Interviewer: The target is a polyketide cyclase, possibly one domain of a longer protein, and the binder is a 91-residue miniprotein.
Target sequence: MEAAMWTYQHSIETAAAPEAIWRLWADVDGWGEWNAEIEKIDFRGPFAVGAGIAMTPPGEDPIELTVVELGEGEHFTDEARFGGLVLRTTHRLVPLGPGRTEVVYRMEISGEGADQVGPEIGPGITADWPDTMAALVAHAARG
Starting binder sequence: QNLLEVVELIFDSFLDEVKDDFSPDNYEEFKEQSIALLKEFKRELKEPLEDEDDEKAKRISRKRQARLFMKFFDQLENLYREFLKKEEEEQ

Predicted complex (target, then binder):
């Protein structure tokens, strides 16, 4: 695995049950119910390393993701490739104590030209994370 | 540094790196089609922008630009793979 040339991390604390958050992540076909950046999902399960996910943003072409790491109930990483660039997004649950969980999203951009392109595209790709992650935990709290 | 300048640098470097993967005729055809993809990316990137100081509008524009770049490079990789297959079939 190449060292990342651009990284970004956003985290939030929630009282939502970590199991509820994990269920939302594992229900890939349902991601559009809380993530406004997703118009359509084509999921070729099961939710495990090697799974293919075609995620279509509103009005755009599908993005092909592959699950490359997964620890049940704790974290998973998906990967997208564009030319020689590799974009990995890790989603993690960190226990902070009774009734307290930290949800962490981390992006790592690596590969050909990442040192130049990462700073130019990374902020745009992750710009929605505060809103998307707030929607995730709000949705998990309802269920 | 702006996204277009970075993309042009990487595009030129990519063409140099892959030149020897093809016969001269196939390379020139690949190059011509790759340049057409770059032109379309430039056209879409230059579409009129809202002249607003709204941070939300700026965030949406930056996200759109990043997705345009990802679309361009995905198209370029697909084209490259098509020409590699063509080159192998001709040998």
């Amino acid at each position: 695995m190449e060292a990342a040339m651009w990284t970004y991390q956003h985290s939030i604390e929630t009282a939502a049950a970590p199991e509820a958050i994990w269920r939302l992540w594992a229900d890939v076909d349902g991601w559009g119910e809380w993530n406004a950046e997703i118009e359509k999902i084509d999921f070729r399960g099961p939710f495990a390393v090697g799974a293919g996910i075609a995620m279509t943003p509103p009005g755009e072409d599908p993005i092909e993701l592959t699950v490359v790491e997964l620890g049940e109930g704790e974290h998973f990483t998906d990967e997208a490739r564009f030319g020689g660039l590799v974009l990995r997004t890790t989603h993690r649950l960190v226990p902070l104590g009774p009734g307290r969980t930290e949800v962490v999203y981390r992006m790592e951009i690596s590969g050909e030209g990442a040192d130049q392109v990462g700073p130019e595209i990374g902020p745009g790709i992750t710009a929605d994370w505060p809103d998307t992650m707030a929607a995730l935990v709000a949705h998990a709290a309802r269920g | 540094q702006n996204l277009l300048e970075v993309v042009e640098l990487i595009f030129d470097s990519f063409l140099d790196e892959v030149k020897d993967d093809f016969s001269p005729d196939n390379y020139e055809e690949f190059k011509e089609q790759s340049i057409a993809l770059l032109k379309e990316f430039k056209r879409e990137l230059k579409e009129p922008l809202e002249d607003e100081d709204d941070e939300k509008a700026k965030r949406i524009s930056r996200k759109r630009q990043a997705r345009l770049f990802m679309k361009f490079f995905d198209q370029l990789e697909n084209l490259y793979r098509e020409f590699l297959k063509k080159e192998e079939e001709e040998q």
The structures here are computed, and so is each effect on binding, which rests on how a prediction model rates the interface; nothing is measured. The first step is E17F, in the binder's helix 1. What does Glu17 do beforehand?

Designer: Glu17 sits near Glu112 of the target, and the two negative charges should repel mildly. With Phe there, the design scores level with the baseline, so the starting design stays. Phe17 finds no steady partner on the target. Losing the like charge may be offset by leaving a greasy ring without a contact.

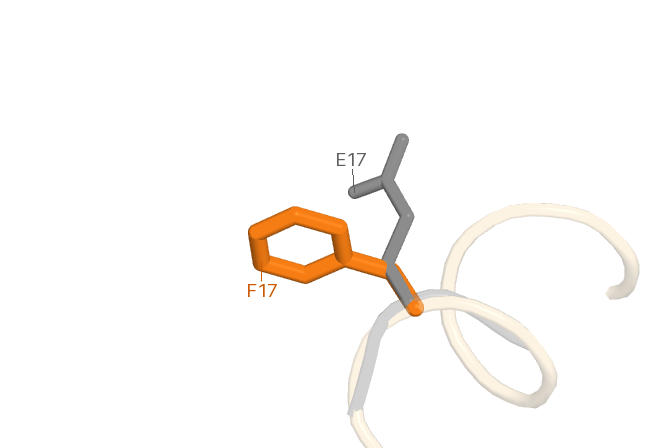
E17F in close-up, with the old side chain gray and the new one orange; no target residue lies close enough to be drawn. Each close-up shows one of several predicted models, with close polar atoms joined by dashes; the discussion ignores those that don't recur across predictions.

Interviewer: Next is N2S, near the start of helix 1. What is Asn2 touching?

Designer: Only the edge of the target's Glu120, and lightly. The predicted effect is neutral, and the baseline is unchanged. Ser2 makes the same faint contact. One small polar residue replaces another, so there is probably little to gain or lose.

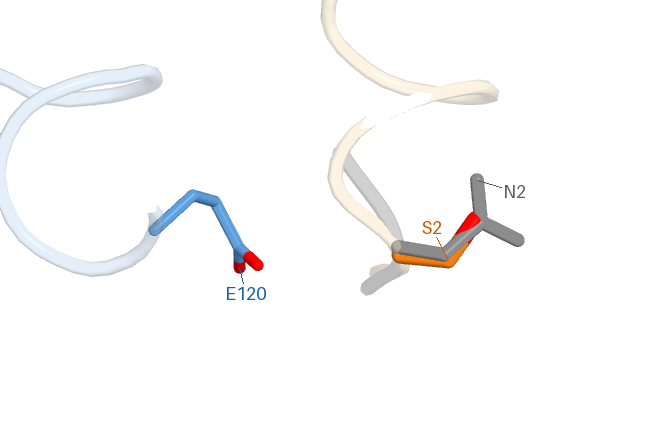
N2S beside Glu120 of the target.

Interviewer: The following step is D74T, in helix 3. What is Asp74's role?

Designer: It rests against Phe82 of the target, a charged group beside an aromatic ring. The predicted effect is positive, and D74T joins the baseline. Thr74 makes only light contact with Pro62 and Phe82, so the gain doesn't come from more contact at this position. A likely reason is that an uncharged side chain suits these nonpolar neighbors better than a carboxylate does.

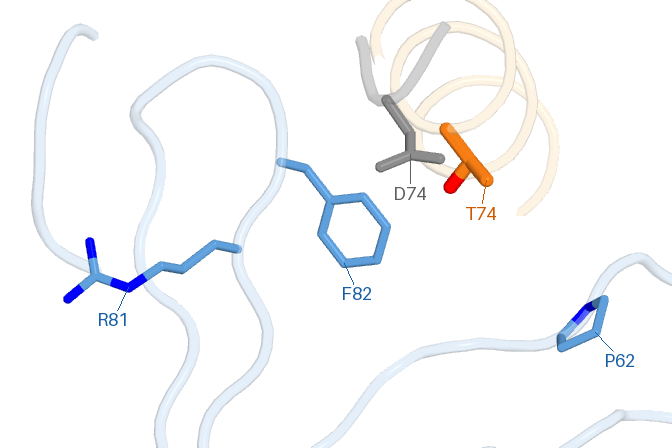
D74T near Pro62, Arg81 and Phe82 of the target.

Interviewer: Now L3V, back in helix 1. What does Leu3 hold on to?

Designer: Leu3 lies against Glu120 and Ile121 of the target. The substitution scores far below the baseline, so Leu3 stays. Val3 keeps a slight touch on Glu120 and loses Ile121. Val is smaller than Leu, and it probably falls short of that greasy contact.

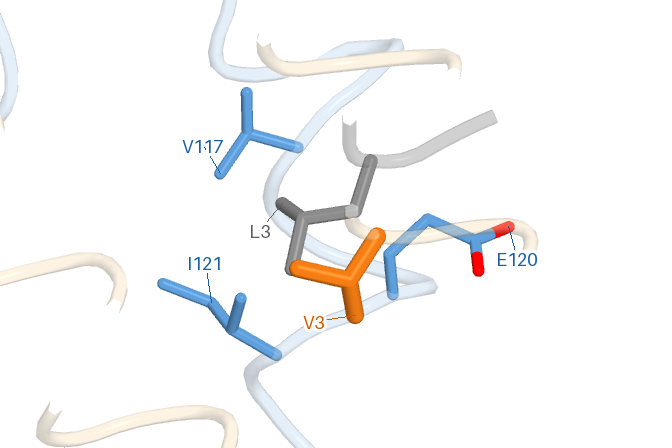
L3V near Val117, Glu120 and Ile121 of the target.

Interviewer: Three substitutions come together here, all in helix 3: R67H, F69L and M70V. What do the old residues do?

Designer: Arg67 forms a salt bridge with Glu60. Phe69 fills a space among Phe82, Leu85, Val117 and Ile121, and Met70 covers Phe82 and Ile125. The trio scores about even with the baseline, which is kept. His67 still leans on Glu60 and also reaches Pro57, but the salt bridge is gone. Leu69 loses Leu85 and Val117, and Val70 loses Ile125. Arg64 now pairs with Glu60, which may make up for some of that, though the three effects can't be separated.

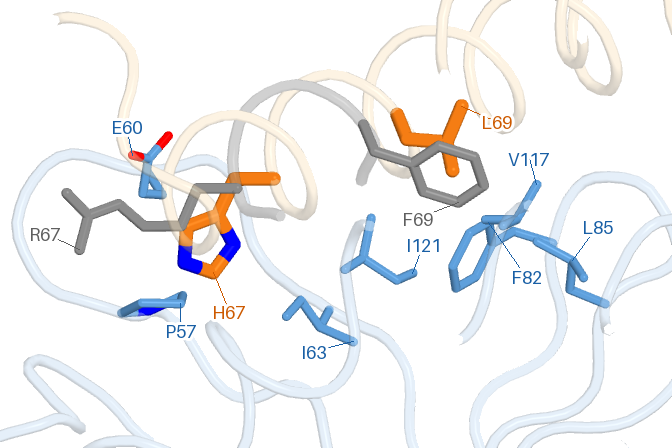
R67H and F69L near Pro57, Glu60, Ile63, Phe82, Leu85, Val117 and Ile121 of the target.

Interviewer: Another trio in helix 3: R59K, M70I and K71R. What is there before?

Designer: Arg59 packs on Ala127 and Asp128 and forms salt bridges with Asp128 and Asp131. Met70 covers Phe82 and Ile125, while Lys71 only grazes Asp61. Together the substitutions score above the baseline, and all three are carried forward. Lys59 keeps both salt bridges. Ile70 adds Ile63 to its greasy contacts, and Arg71 forms a salt bridge with Glu60. Those two new contacts are the plausible sources of the gain, but no variant tells them apart.

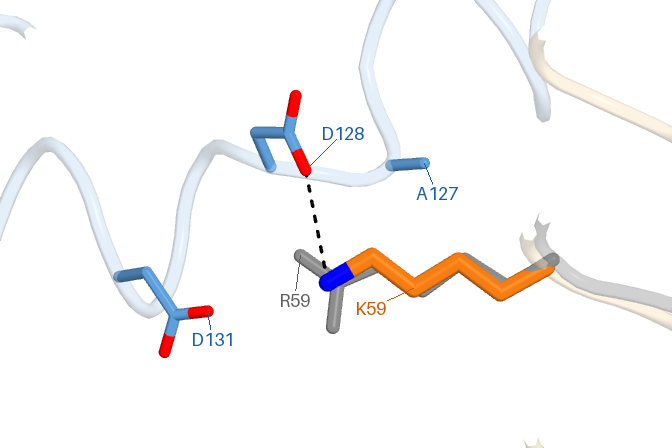
R59K near Ala127, Asp128 and Asp131 of the target.

Interviewer: Then R67K and Q75R, both in helix 3. What do Arg67 and Gln75 contribute?

Designer: Arg67 packs on Glu60 and forms a salt bridge with it; Gln75 has no steady contact with the target. The predicted effect of the pair is positive, and both enter the baseline. Lys67 still packs on Glu60 but without the salt bridge, while Arg75 gains one with Asp61. The new charge pairing at position 75 may be what helps, though the two are never tried apart.

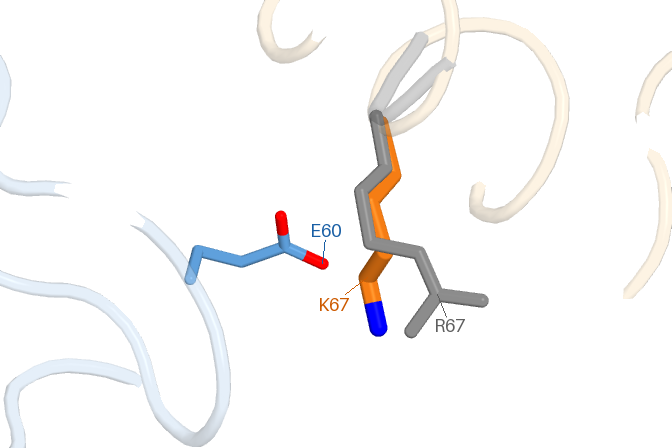
R67K beside Glu60 of the target.

Interviewer: N2S returns, now with R81I near the end of helix 3. What do these positions offer?

Designer: Asn2 brushes Glu120, and Arg81 has no steady contact with the target. The pair scores level with the baseline, so neither is kept. Ser2 and Ile81 both end up without a steady contact. Little is at stake at either position, which probably explains the flat result.

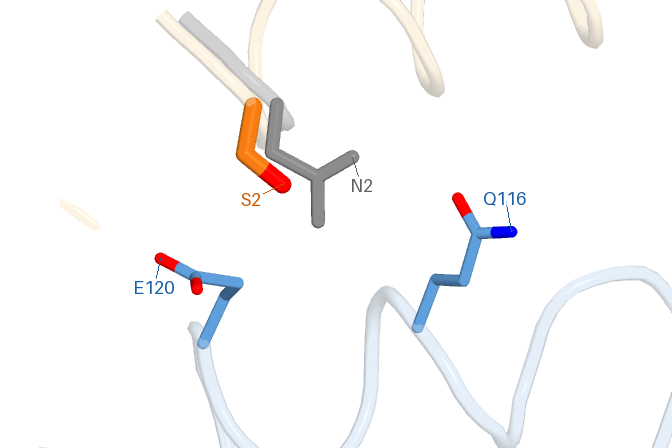
N2S near Gln116 and Glu120 of the target.

Interviewer: Position 17 comes up again, this time as E17R. What is Glu17 doing in the current baseline?

Designer: It has no steady contact with the target. The predicted effect is again neutral, and Glu17 stays. Arg17 does form a salt bridge with Glu112, as opposite charges can. A salt bridge at this spot seems to add little, perhaps because water competes for exposed charges.

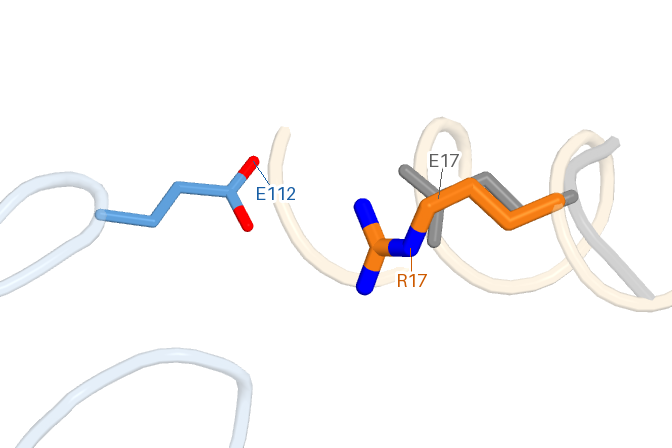
E17R beside Glu112 of the target.

Interviewer: The next step joins R62H, F69L and R71I in helix 3. What do they replace?

Designer: Arg62 packs on Pro123, Phe69 sits against Leu85, Val117 and Ile121, and Arg71 forms the salt bridge with Glu60. The trio scores far below the baseline and is dropped. The model no longer places the binder with any confidence, so the new contacts can't be read. Ile71 can't carry the charge that pairs with Glu60, which may contribute, but the blame can't be divided among the three.

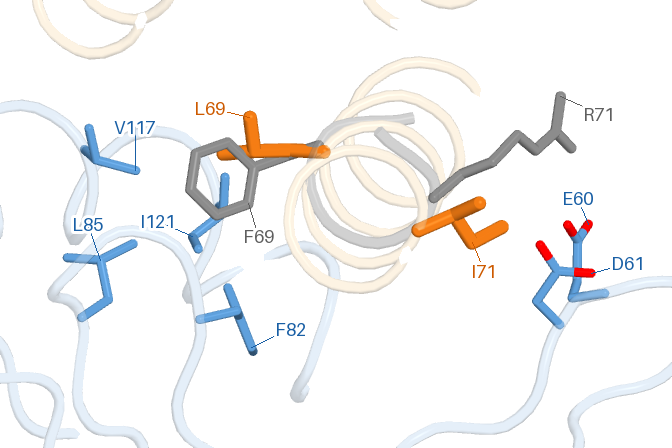
F69L and R71I near Glu60, Asp61, Phe82, Leu85, Val117 and Ile121 of the target.

Interviewer: On to E77Q, further along helix 3. Does Glu77 touch the target?

Designer: Not steadily in this baseline. The substitution scores about the same, and Glu77 remains. Gln77 gains hydrogen bonds to the backbone of the target's Arg81 and Gly83, while Ile10 of the binder loses its packing on Gly83. The gain and the loss may cancel out.

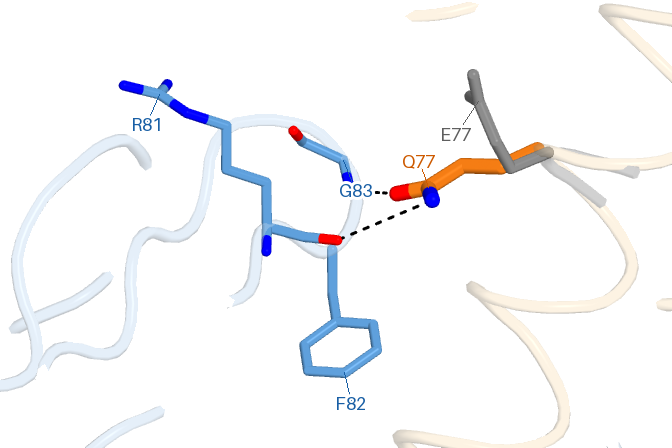
E77Q near Arg81, Phe82 and Gly83 of the target.

Interviewer: R62T takes position 62 by itself. What does Arg62 do?

Designer: It packs on the target's Pro123. The predicted effect is neutral, so Arg62 stays. Thr62 packs on Pro123 too. The contact survives with a much smaller, uncharged side chain, so Arg's length and charge seem to matter little here.

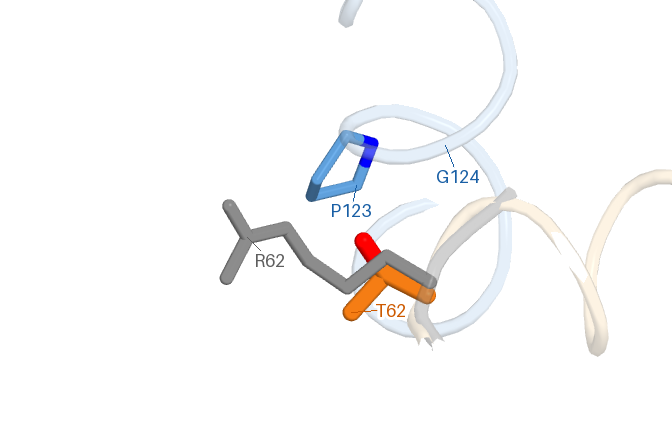
R62T near Pro123 and Gly124 of the target.

Interviewer: And K59T, at the position that recently became Lys?

Designer: Lys59 packs on Ala127 and forms a salt bridge with Asp128. Replacing it leaves the score on a par with the baseline, and Lys59 is kept. Thr59 just grazes Ala127, and the salt bridge is gone. Lys63 also pairs with Asp128 in this baseline, which may cushion the loss.

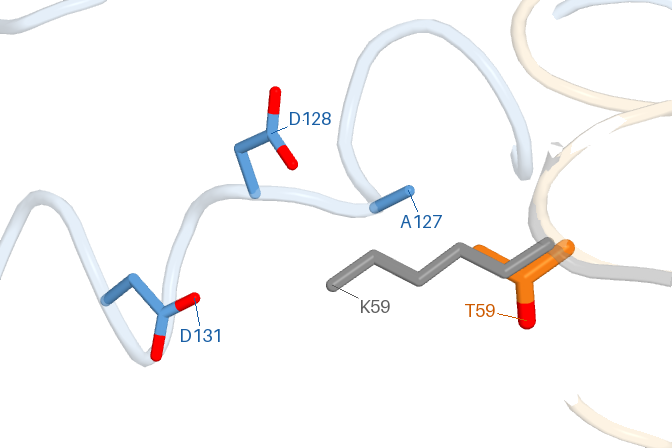
K59T near Ala127, Asp128 and Asp131 of the target.

Interviewer: N2Y puts a large aromatic residue where Asn2 is. What changes?

Designer: Asn2 has only its light touch on Glu120 to give up. The score doesn't move appreciably, and the baseline stands. Tyr2 packs on both Gln116 and Glu120. The extra contact is with polar residues, where an aromatic ring probably gains little.

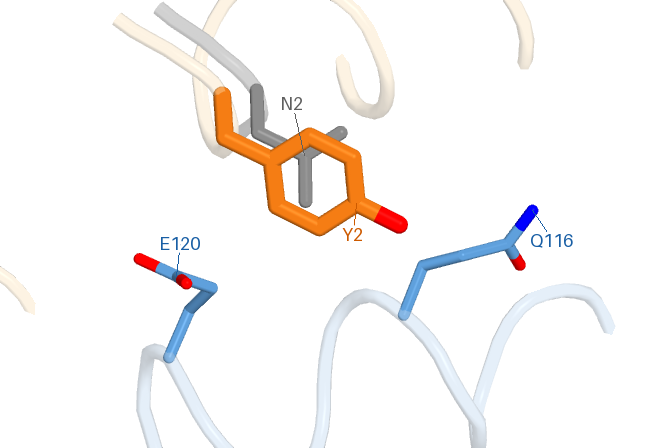
N2Y near Gln116 and Glu120 of the target.

Interviewer: Next, D53K in a loop comes with F69V and I70Q in helix 3. What are the old contacts?

Designer: Asp53 has none that are steady. Phe69 packs on Leu85, Val117 and Ile121, and Ile70 on Ile63, Phe82 and Ile125. The predicted effect is negative, so all three are rejected. Lys53 still touches nothing steadily. Val69 keeps only Ile121, and Gln70 barely reaches Ile63 and Phe82. Shrinking one greasy side chain and making its neighbor polar likely weakens the core of the interface, though the shares are unknown.

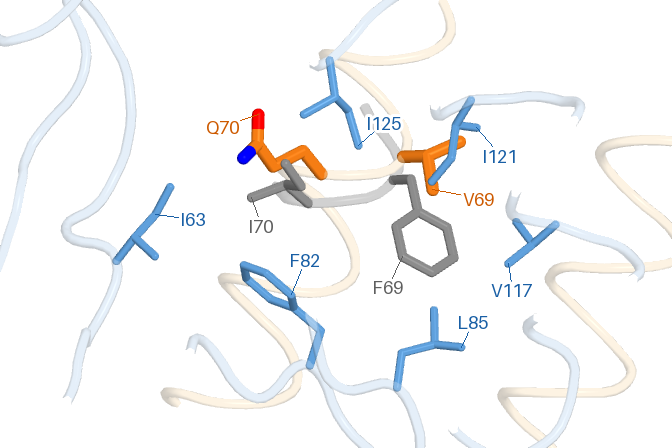
F69V and I70Q near Ile63, Phe82, Leu85, Val117, Ile121 and Ile125 of the target.

Interviewer: R62N tries another small polar residue at position 62. What happens to the Pro123 contact?

Designer: Arg62 packs on Pro123 beforehand. The substitution scores neither clearly above nor below the baseline, which is retained. Asn62 packs on Pro123 as well, much as Thr62 does. The position appears tolerant of size and charge.

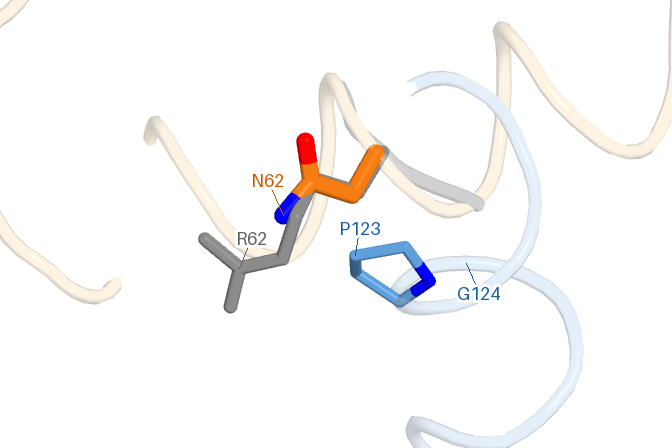
R62N near Pro123 and Gly124 of the target.

Interviewer: L3E returns to position 3 with a charged residue. What does it face?

Designer: Leu3 packs on Glu120 and Ile121. With Glu there, the design scores below the baseline, and Leu3 stays. Glu3 makes only faint contact with both residues. A negative charge suits neither greasy Ile121 nor the like-charged Glu120.

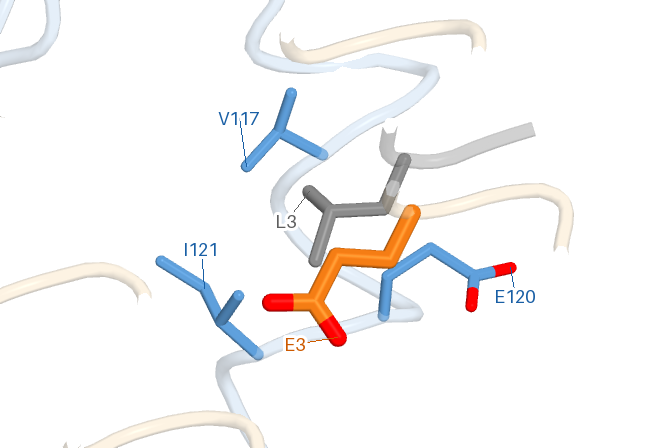
L3E near Val117, Glu120 and Ile121 of the target.

Interviewer: Now I10V in helix 1 joins F69M and I70F in helix 3. What do the old side chains do?

Designer: Ile10 packs on Gly83, Phe69 on Leu85, Val117 and Ile121, and Ile70 on Ile63, Phe82 and Ile125. The trio scores far below the baseline and goes no further. Val10 has only faint contacts, Met69 loses Leu85, and Phe70 swaps Ile63 for Leu87. All the new residues are still greasy, so a poorer fit is a possible reason, but the contacts don't fully explain so large a drop.

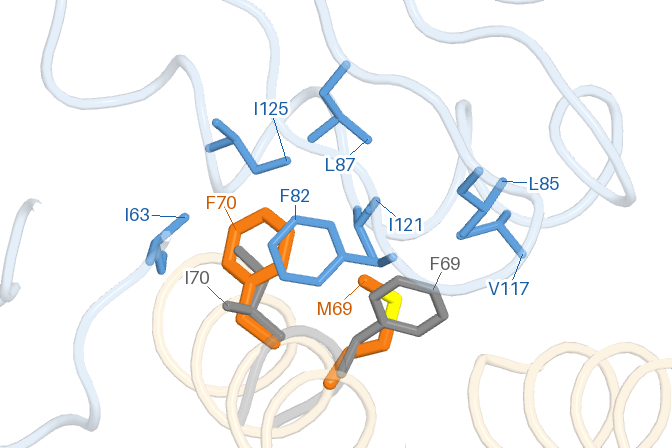
F69M and I70F near Ile63, Phe82, Leu85, Leu87, Val117, Ile121 and Ile125 of the target.

Interviewer: I10V appears again, with F69Q and I70E. What do these replace?

Designer: They replace the same three greasy residues, with the same contacts as before. The predicted effect is strongly negative, and the baseline holds. The binder shifts on the target, Gln69 keeps only Ile121, and Glu70 keeps only Ile125. Putting a polar and a charged group against greasy residues is a likely cause, although I10V may add to it.

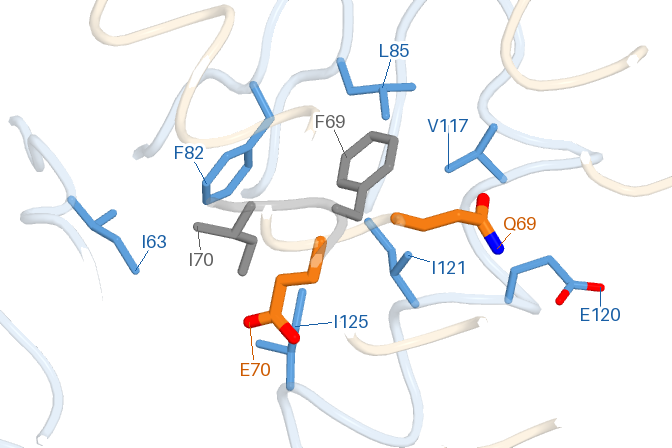
F69Q and I70E near Ile63, Phe82, Leu85, Val117, Glu120, Ile121 and Ile125 of the target.

Interviewer: Which design comes out best overall?

Designer: The baseline reached with R67K and Q75R. It carries D74T, R59K, M70I, K71R, R67K and Q75R, and it scores far above the starting design.
Final binder sequence: QNLLEVVELIFDSFLDEVKDDFSPDNYEEFKEQSIALLKEFKRELKEPLEDEDDEKAKKISRKRQAKLFIRFFTRLENLYREFLKKEEEEQ

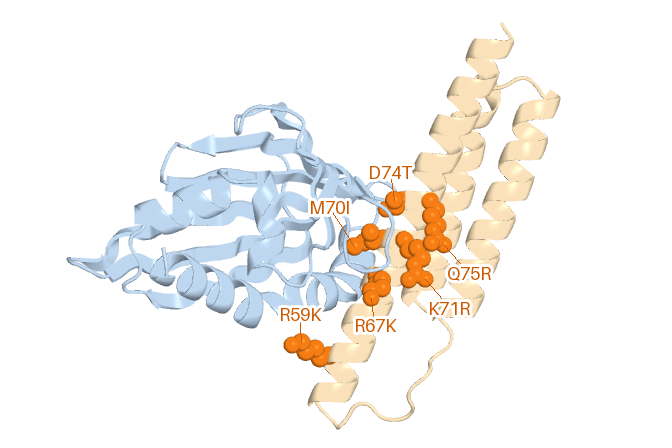
The whole final complex, with the target pale blue, the binder pale orange and the side chains that differ from the start shown as orange spheres.

Interviewer: What does this target want from a binder?

Designer: The predictions favor a greasy center with positive charge beside it. Leu3 is the clearest case: Val and Glu each lower the score when tried alone, so the spot by Ile121 wants a side chain that is both greasy and large enough. Position 70 faces Ile63, Phe82 and Ile125, and Ile serves well there. Phe69 covers Leu85, Val117 and Ile121. Polar residues at 69 and 70 appear only in groups that do worse, so avoiding them is sensible but not proven residue by residue. Leu69 is part of one neutral group and one very poor one, so its own effect stays open.

Next to that center, Arg71 and Arg75 face Glu60 and Asp61 of the target. Positive side chains look favorable there, though both arrive alongside other substitutions. At position 74, by Phe82, uncharged Thr is favored over Asp.

Elsewhere there is freedom. Positions 2, 17 and 62 accept quite different side chains with no clear change, and Lys59 can become Thr despite losing a salt bridge. A new contact at the rim, even a salt bridge, doesn't reliably improve the predicted binding. The predictions favor protecting the greasy center first, then matching the target's negative charges near it.